User: What is the target, and where is the binder meant to sit?

Advisor: The target is a GNAT family acetyltransferase from Gammaproteobacteria. The site spans several of its strands, along with neighboring loops and helices.

User: Here is the target sequence: MPVIVTAESQIKTEWQQSIIKLYDSSPEFGQGVEAIDKVEQITRQDGLLYLGWFNSKPVAAIMASGLANSRLLHNIVVHPANRGRGIADRLVSEVCRLERERGSTQLVAGCTAIARLLRIDAARQHKAG

And here is the starting design, a 75-residue minibinder: QPLTFTEKYRREAEAVLQLSKMTDEEAARYIAELKRQAEGAADPEKRRQLLAMVRNLEKMLAEGGSFDVLNFDEQ

Predicted structure:
Amino acid sequence: MPVIVTAESQIKTEWQQSIIKLYDSSPEFGQGVEAIDKVEQITRQDGLLYLGWFNSKPVAAIMASGLANSRLLHNIVVHPANRGRGIADRLVSEVCRLERERGSTQLVAGCTAIARLLRIDAARQHKAG
Amino acid sequence: QPLTFTEKYRREAEAVLQLSKMTDEEAARYIAELKRQAEGAADPEKRRQLLAMVRNLEKMLAEGGSFDVLNFDEQ
């Protein structure tokens, strides 16, 4: 089953515990319960939560905040049980595609991990062409 | 008065955009100036928020200066 990436402008109630647990697995994020409020705040301002789904479960996520013409990507997480499977690469590659389709013109990395993934994705696209 | 999440992320995105155009030496000076400005904020909570942003930018510089921006406007 491949990883499926979706863009979410709200968190459905049935997802809340799964998203909390996912962000709890990130020592850099802090308390996963805060992810719900943070997503609600950014989506009121045109932001999005991107979810990576494996076997119908959210196993990865990244937040996109800011202006339609300059998105900050931040708070990337991959569940520990799923690390080492290229899920972060798949997530960021799909985020770039989906953001382009939505009319965004610029993505900005909010941390070094995201910056590296953007560089890897850009290099991959260059070689494919 | 403290920053909202939106204002905080907007400032961070703008800072990364400027840093992406700089050498490591220029970036270090720019971040040091942001730190001085943050330390000058009168509101203690706003000062804490701005210094946390500065700390993140310092970490990014130390980890290899990975201030990356992807532009979609290329032909």

What are the comparisons based on?

Advisor: Every structure is a model, and every effect on binding comes from a computed interface score rather than an experiment. Each step makes one substitution in the working design, the best binder so far, and is compared with it.

User: What does p.Phe5Ala, in the binder's first helix, do?

Advisor: Predicted binding is improved, and this variant becomes the working design. Phe5 lies against target Lys38 and Gln41, whereas Ala5 only grazes Gln41. Further along the helix, binder Ala13 gains contact with target Val108. Removing a bulky ring from a polar patch may let the helix settle more closely.

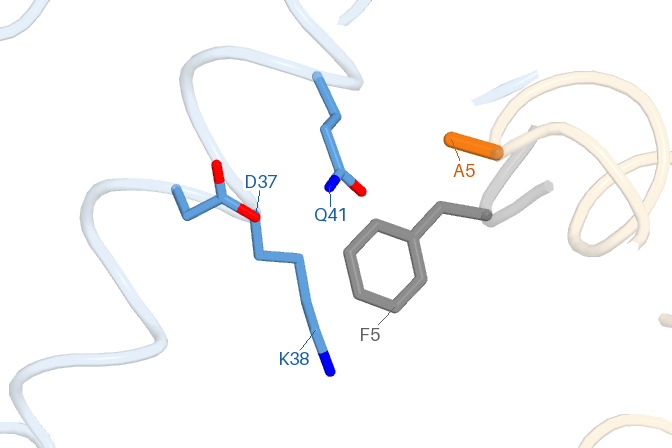
The p.Phe5Ala site, with the old side chain in gray, the new one in orange, and target Asp37, Lys38 and Gln41 in blue. Here and below, any dashes link polar atoms that lie close in one sampled model; the discussion ignores those that don't recur across predictions.

User: And p.Lys59Asp, in the third helix?

Advisor: It scores far below the working design, so Lys59 stays. The lysine forms a salt bridge with target Glu28, while the variant cannot be placed reliably on the target. Aspartate would face one negative charge with another, probably turning attraction into repulsion.

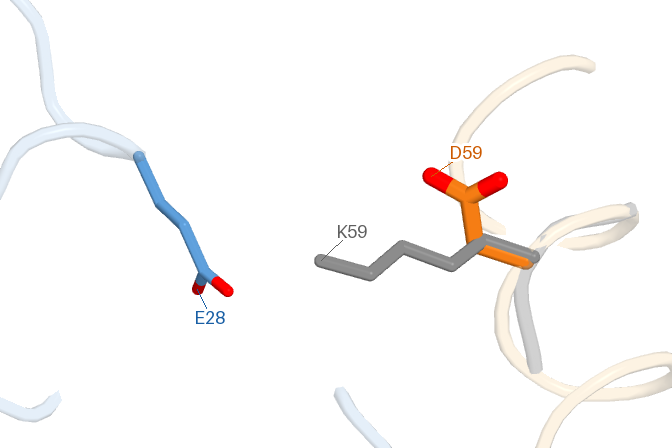
The p.Lys59Asp variant laid onto the earlier design's pose, with target Glu28.

User: How does p.Leu17Lys, in the first helix, compare?

Advisor: It is superior by the score and is carried forward. Leu17 hardly reaches target Gln106, but Lys17 hydrogen-bonds to it and rests against target Val108. Lysine plausibly suits this mixed surface because it offers a hydrocarbon stem to the valine and a charged tip to the amide.

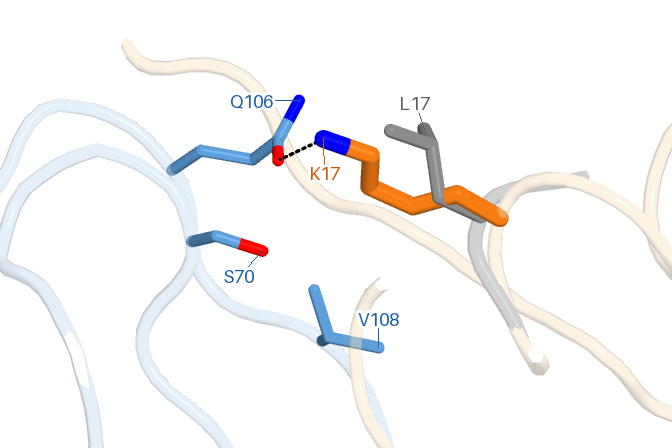
The p.Leu17Lys site beside target Ser70, Gln106 and Val108.

User: What about p.Asp68Val, in the binder's strand?

Advisor: Predicted binding is greatly improved, and Val68 joins the working design. Both residues make a backbone hydrogen bond with target Ala109 and touch target Ala115 and Arg119. Valine gives up the salt bridge to Arg119 but adds contact with target Leu118. Nearby, the backbone of binder Gly65 now hydrogen-bonds to Arg119, and binder Ser66 touches and hydrogen-bonds to target Thr112. A nonpolar, strand-favoring side chain seems to be worth more here than the charge pair.

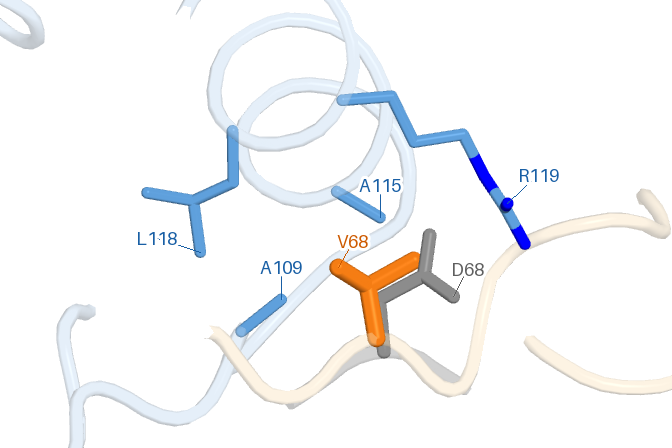
The p.Asp68Val site with target Ala109, Ala115, Leu118 and Arg119.

User: What happens with p.Ala13Asp, in the first helix?

Advisor: It is far inferior by the score and is set aside. Ala13 nestles against target Ser70, Leu72 and Val108, and with aspartate no dependable binding arrangement emerges. The likely cause is a larger, charged group forced into a tight, mostly nonpolar space, where it would lose its surrounding water.

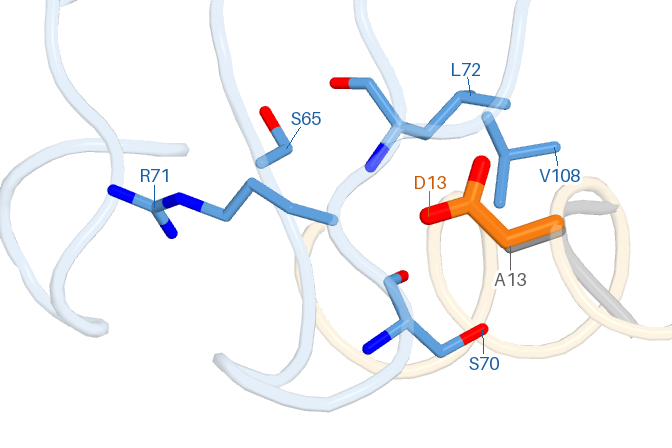
The p.Ala13Asp variant laid onto the earlier pose, with target residues including Ser70, Leu72 and Val108.

User: How does p.Asn56Tyr, in the third helix, fare?

Advisor: Predicted binding is sharply reduced, so Asn56 is kept. The asparagine hydrogen-bonds to the backbone of target Gly110, whereas the tyrosine variant's placement is uncertain. A large ring probably cannot fit where a short amide approaches the target's main chain.

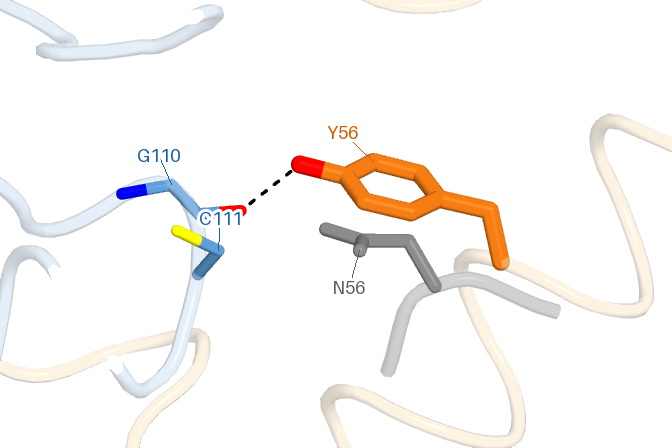
The p.Asn56Tyr site next to target Gly110 and Cys111.

User: What does the step p.Ala5Glu give?

Advisor: Predicted binding is essentially unchanged, and Ala5 stays. Alanine only brushes target Gln41, Ile42 and Gln45, while glutamate leans on Gln41 and forms a salt bridge with target Lys38. Binder Lys17 gains a hydrogen bond to the backbone of target Asn69, but binder Thr6 loses its backbone hydrogen bond to Gln45. These changes may cancel. Since alanine and glutamate serve about equally, phenylalanine's drawback seems to be its bulky ring.

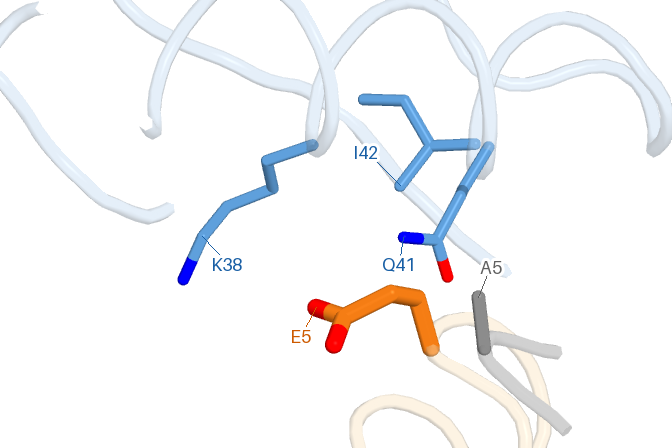
The p.Ala5Glu site with target Lys38, Gln41 and Ile42.

User: And p.Asn56Asp?

Advisor: This scores far below the working design, which keeps Asn56. The variant has no trustworthy position on the target. Aspartate is about the size of asparagine but lacks its hydrogen-bond donor, so it may be unable to hold the backbone of target Gly110. Taken with tyrosine, this suggests that both size and amide chemistry matter.

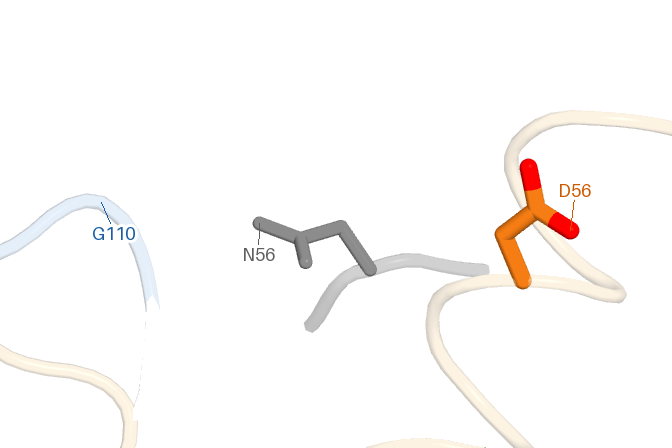
The p.Asn56Asp variant laid onto the earlier pose, with target Gly110.

User: What comes of p.Glu14Ser, in the first helix?

Advisor: Predicted binding is greatly reduced, and the substitution is dropped. Glu14 only skims target Ser70, and serine makes no lasting target contact. Yet the binder shifts: its Thr6 loses the backbone hydrogen bond to target Gln45, and its Ala13 leaves target Leu72 and Val108. The glutamate's own contact does not explain so large an effect.

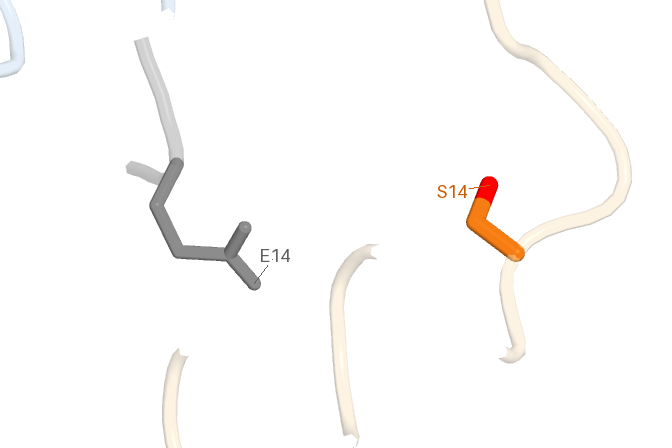
The p.Glu14Ser site, with the old binder laid onto the new pose and no target residue close enough to draw.

User: What about p.Glu14Arg at the same position?

Advisor: By the score it is far inferior, so Glu14 remains. Arginine finds no stable partner on the target, and the binder moves. Binder Lys17 now forms a salt bridge with target Asp121 and touches target Gln125, and binder Leu19 meets target Leu118. However, binder Thr6 loses its hydrogen bonds to target Gln45, and binder Tyr9 parts from target Ile42. New contacts in a displaced pose need not make up for the old ones.

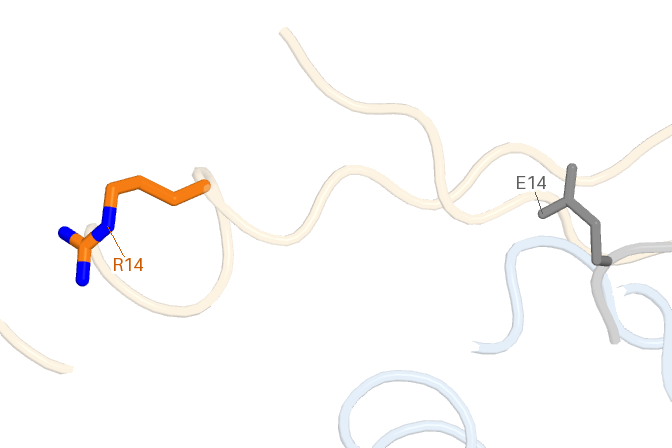
The p.Glu14Arg site, with the old binder laid onto the new pose and no target residue within drawing range.

User: How does p.Asp73Glu, in the binder's tail, compare?

Advisor: It scores about level with the working design, which retains Asp73. Aspartate forms a salt bridge with target Arg100, while the longer glutamate lies against target Thr105 instead. That particular charge pair appears dispensable.

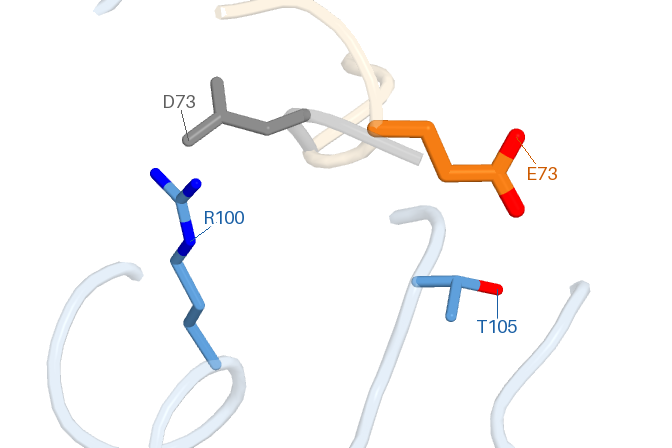
The p.Asp73Glu site with target Arg100 and Thr105.

User: What is the effect of p.Met60Asp, in the third helix?

Advisor: Predicted binding falls steeply, and Met60 is kept. Methionine covers target Gly110 and Cys111, but with aspartate the model cannot settle on a complex. A flexible, nonpolar chain can mold itself to this loop, which a short, charged one presumably cannot.

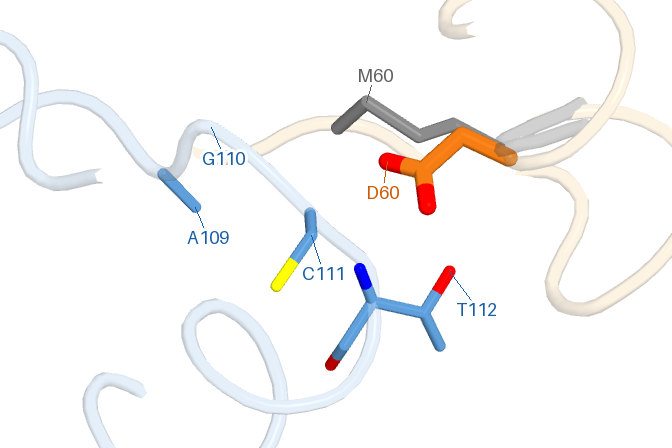
The p.Met60Asp variant laid onto the earlier pose, with target Ala109, Gly110, Cys111 and Thr112.

User: And p.Val69Gly, in the strand?

Advisor: It scores far below the working design and is not adopted. Val69 sits against target Gln106 and Val108, whereas the glycine variant has no reliable fit. Glycine removes that side chain and makes the backbone more flexible, which may also loosen the strand's pairing with the target.

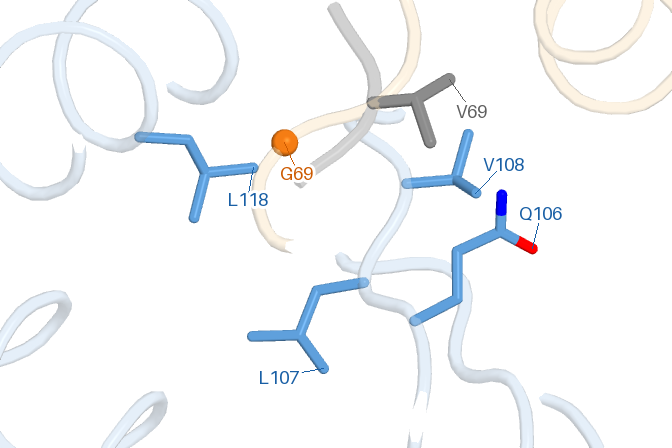
The p.Val69Gly site with target Gln106, Leu107, Val108 and Leu118.

User: What does p.Phe72Leu do, in the loop after the strand?

Advisor: It leaves predicted binding about the same, so Phe72 stays. Like phenylalanine, leucine touches target Glu99, Arg100, Ser104, Thr105 and Leu107 and makes a backbone hydrogen bond with Thr105, but it misses target Cys96. Binder Thr6 also loses its backbone hydrogen bond to target Gln45, and binder Lys17 no longer rests against target Gln106. Leucine apparently fills enough of this pocket without an aromatic ring.

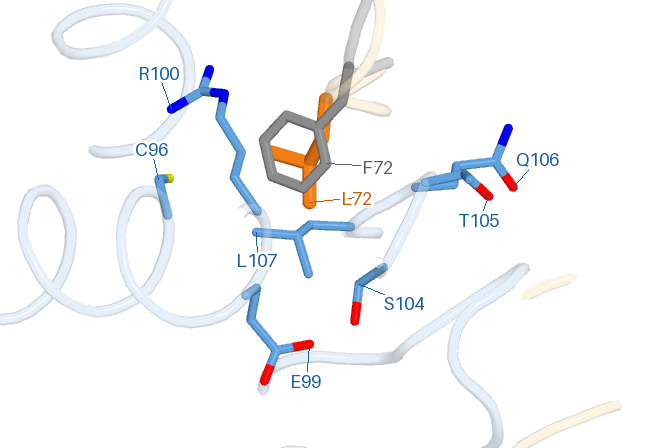
The p.Phe72Leu site among target residues including Cys96, Glu99, Arg100, Thr105 and Leu107.

User: How does the step p.Glu14Lys turn out?

Advisor: The variant is far inferior by the score, and Glu14 is retained. Lysine has no consistent target contact, and the binder shifts. Its Leu19 reaches target Leu118 and Arg119 and its Met22 reaches target Val108, while its Thr6 loses the hydrogen bonds to target Gln45 and its Tyr9 leaves target Ile42. Serine, arginine and lysine all remove a negative charge, so that charge may help orient the helix, though the contacts do not show how.

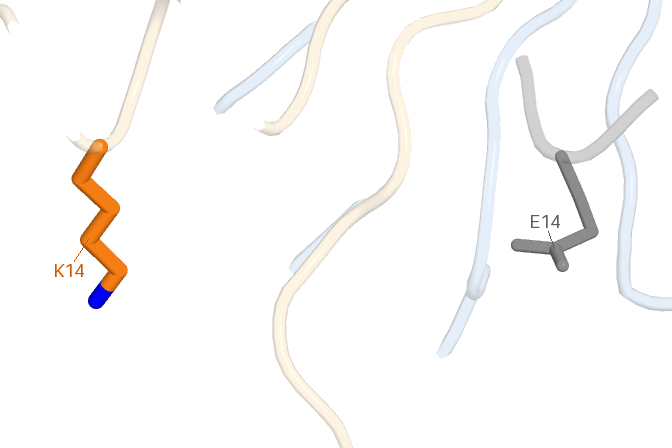
The p.Glu14Lys site, with the old binder laid onto the new pose and no target residue near enough to show.

User: What about p.Leu70Asp, in the strand?

Advisor: Predicted binding is greatly reduced, so Leu70 stays. Its backbone hydrogen-bonds to that of target Leu107, while the variant yields no convincing complex. Aspartate could in principle make the same bond, so the side chain is the likely problem: it favors strands less and would bring a charge near target Cys96 and Leu107.

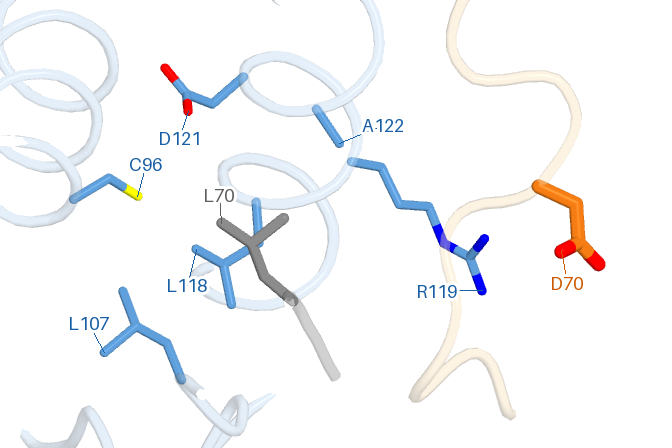
The p.Leu70Asp variant laid onto the earlier pose, with target residues including Cys96, Leu107 and Leu118.

User: And p.Phe72Trp?

Advisor: The score hardly moves, and the working design keeps Phe72. Tryptophan preserves the backbone hydrogen bond with target Thr105 and the pocket contacts, apart from target Glu99. Elsewhere, binder Thr6 meets target Gly66, binder Ser66 replaces Gly65 in hydrogen-bonding to target Arg119, and binder Lys17 loses its packing against target Gln106 and Val108. The pocket seems to accept sizable hydrophobic residues of several shapes.

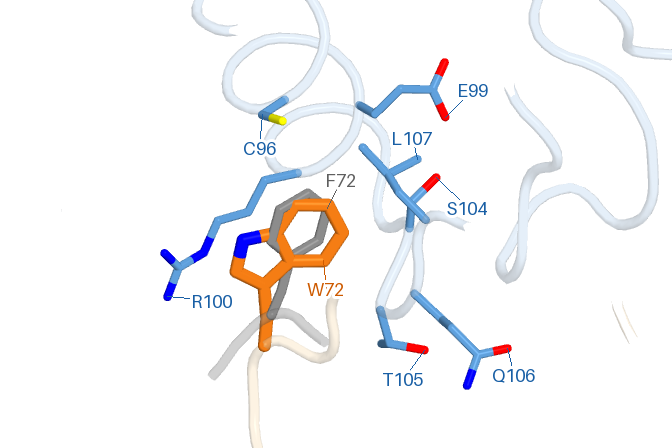
The p.Phe72Trp site among target residues including Cys96, Glu99, Arg100, Thr105 and Leu107.

User: What happens with p.Arg11Leu, in the first helix?

Advisor: Predicted binding is effectively unchanged, and Arg11 remains. Neither residue keeps up a contact with the target, which probably explains the tolerance. Binder Ser66 trades its hydrogen bond to target Thr112 for one to target Arg119, binder Gly65 loses its bond to Arg119, and binder Lys17 lies less snugly against target Gln106.

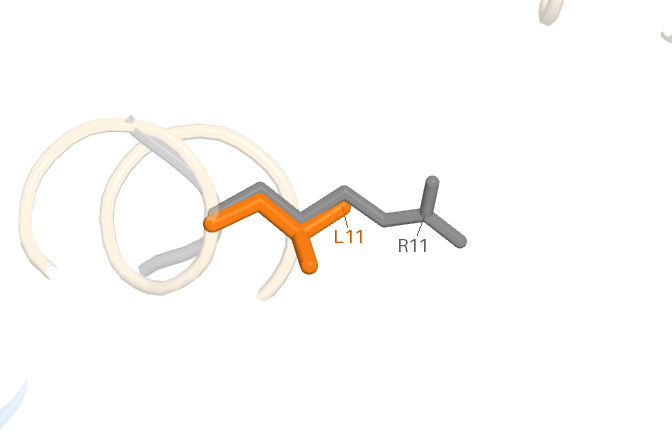
The p.Arg11Leu site, with no target residue close enough to draw.

User: How does its neighbor, p.Arg10Val, compare?

Advisor: It scores on a par with the working design and is not carried forward. Arg10 lies against target Leu67, and valine keeps that contact while adding target Gly66, suggesting that either hydrocarbon surface will do. Binder Lys17 gains a hydrogen bond to target Ser70, while binder Lys59 loses its salt bridge with target Glu28. The penalty for p.Lys59Asp may therefore owe more to the added acid than to the missing bridge.

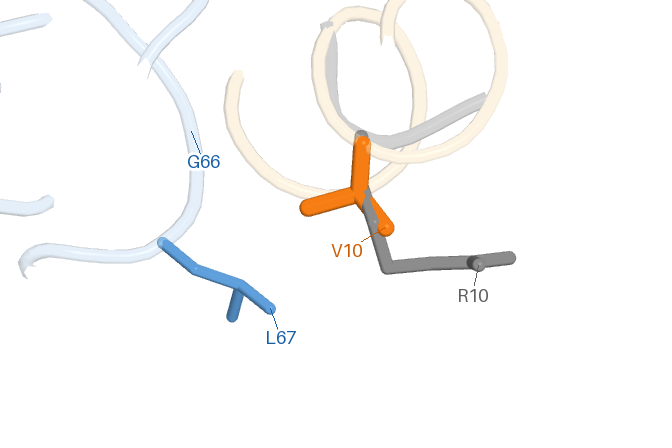
The p.Arg10Val site beside target Gly66 and Leu67.

User: Which design ranks highest overall?

Advisor: The one combining p.Phe5Ala, p.Leu17Lys and p.Asp68Val. It scores far above the starting design, and its interface is predicted with confidence.

Its sequence is: QPLTATEKYRREAEAVKQLSKMTDEEAARYIAELKRQAEGAADPEKRRQLLAMVRNLEKMLAEGGSFVVLNFDEQ

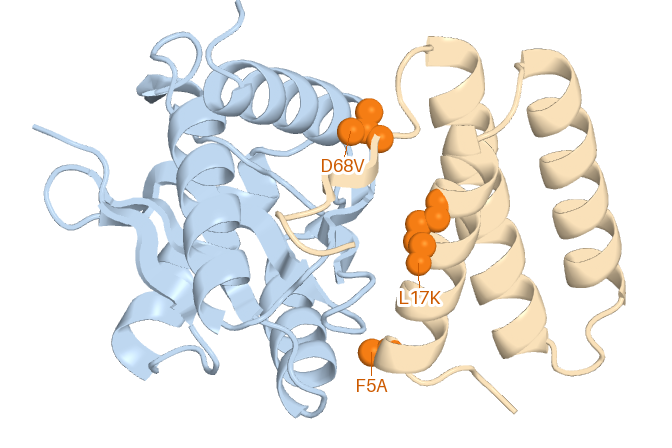
The whole final complex, with the target in pale blue, the binder in pale orange, and the side chains that differ from the start as orange spheres.

User: So what does this target want from a binder?

Advisor: The predictions favor a binder strand paired through its backbone with target Leu107 and Ala109, carrying nonpolar side chains at Val68, Val69 and Leu70. Just beyond it, binder position 72 takes phenylalanine, leucine or tryptophan about equally well.

In the binder's first helix, they favor a small Ala13 against target Leu72 and Val108, Lys17 reaching target Gln106, and alanine or glutamate over phenylalanine at position 5. Binder Thr6 and Tyr9 also line the interface, though no substitution tests them. In the third helix, they favor the amide of Asn56 and the nonpolar Met60 against the target loop at Gly110, with Lys59 near target Glu28. Binder positions 10, 11 and 73 tolerate the substitutions tried.

The predictions argue against aspartate at binder positions 13, 56, 59, 60, 68 and 70, a bulky ring at 56, and glycine at 69. They also argue against replacing binder Glu14 with serine or a positive residue, even though it scarcely contacts the target.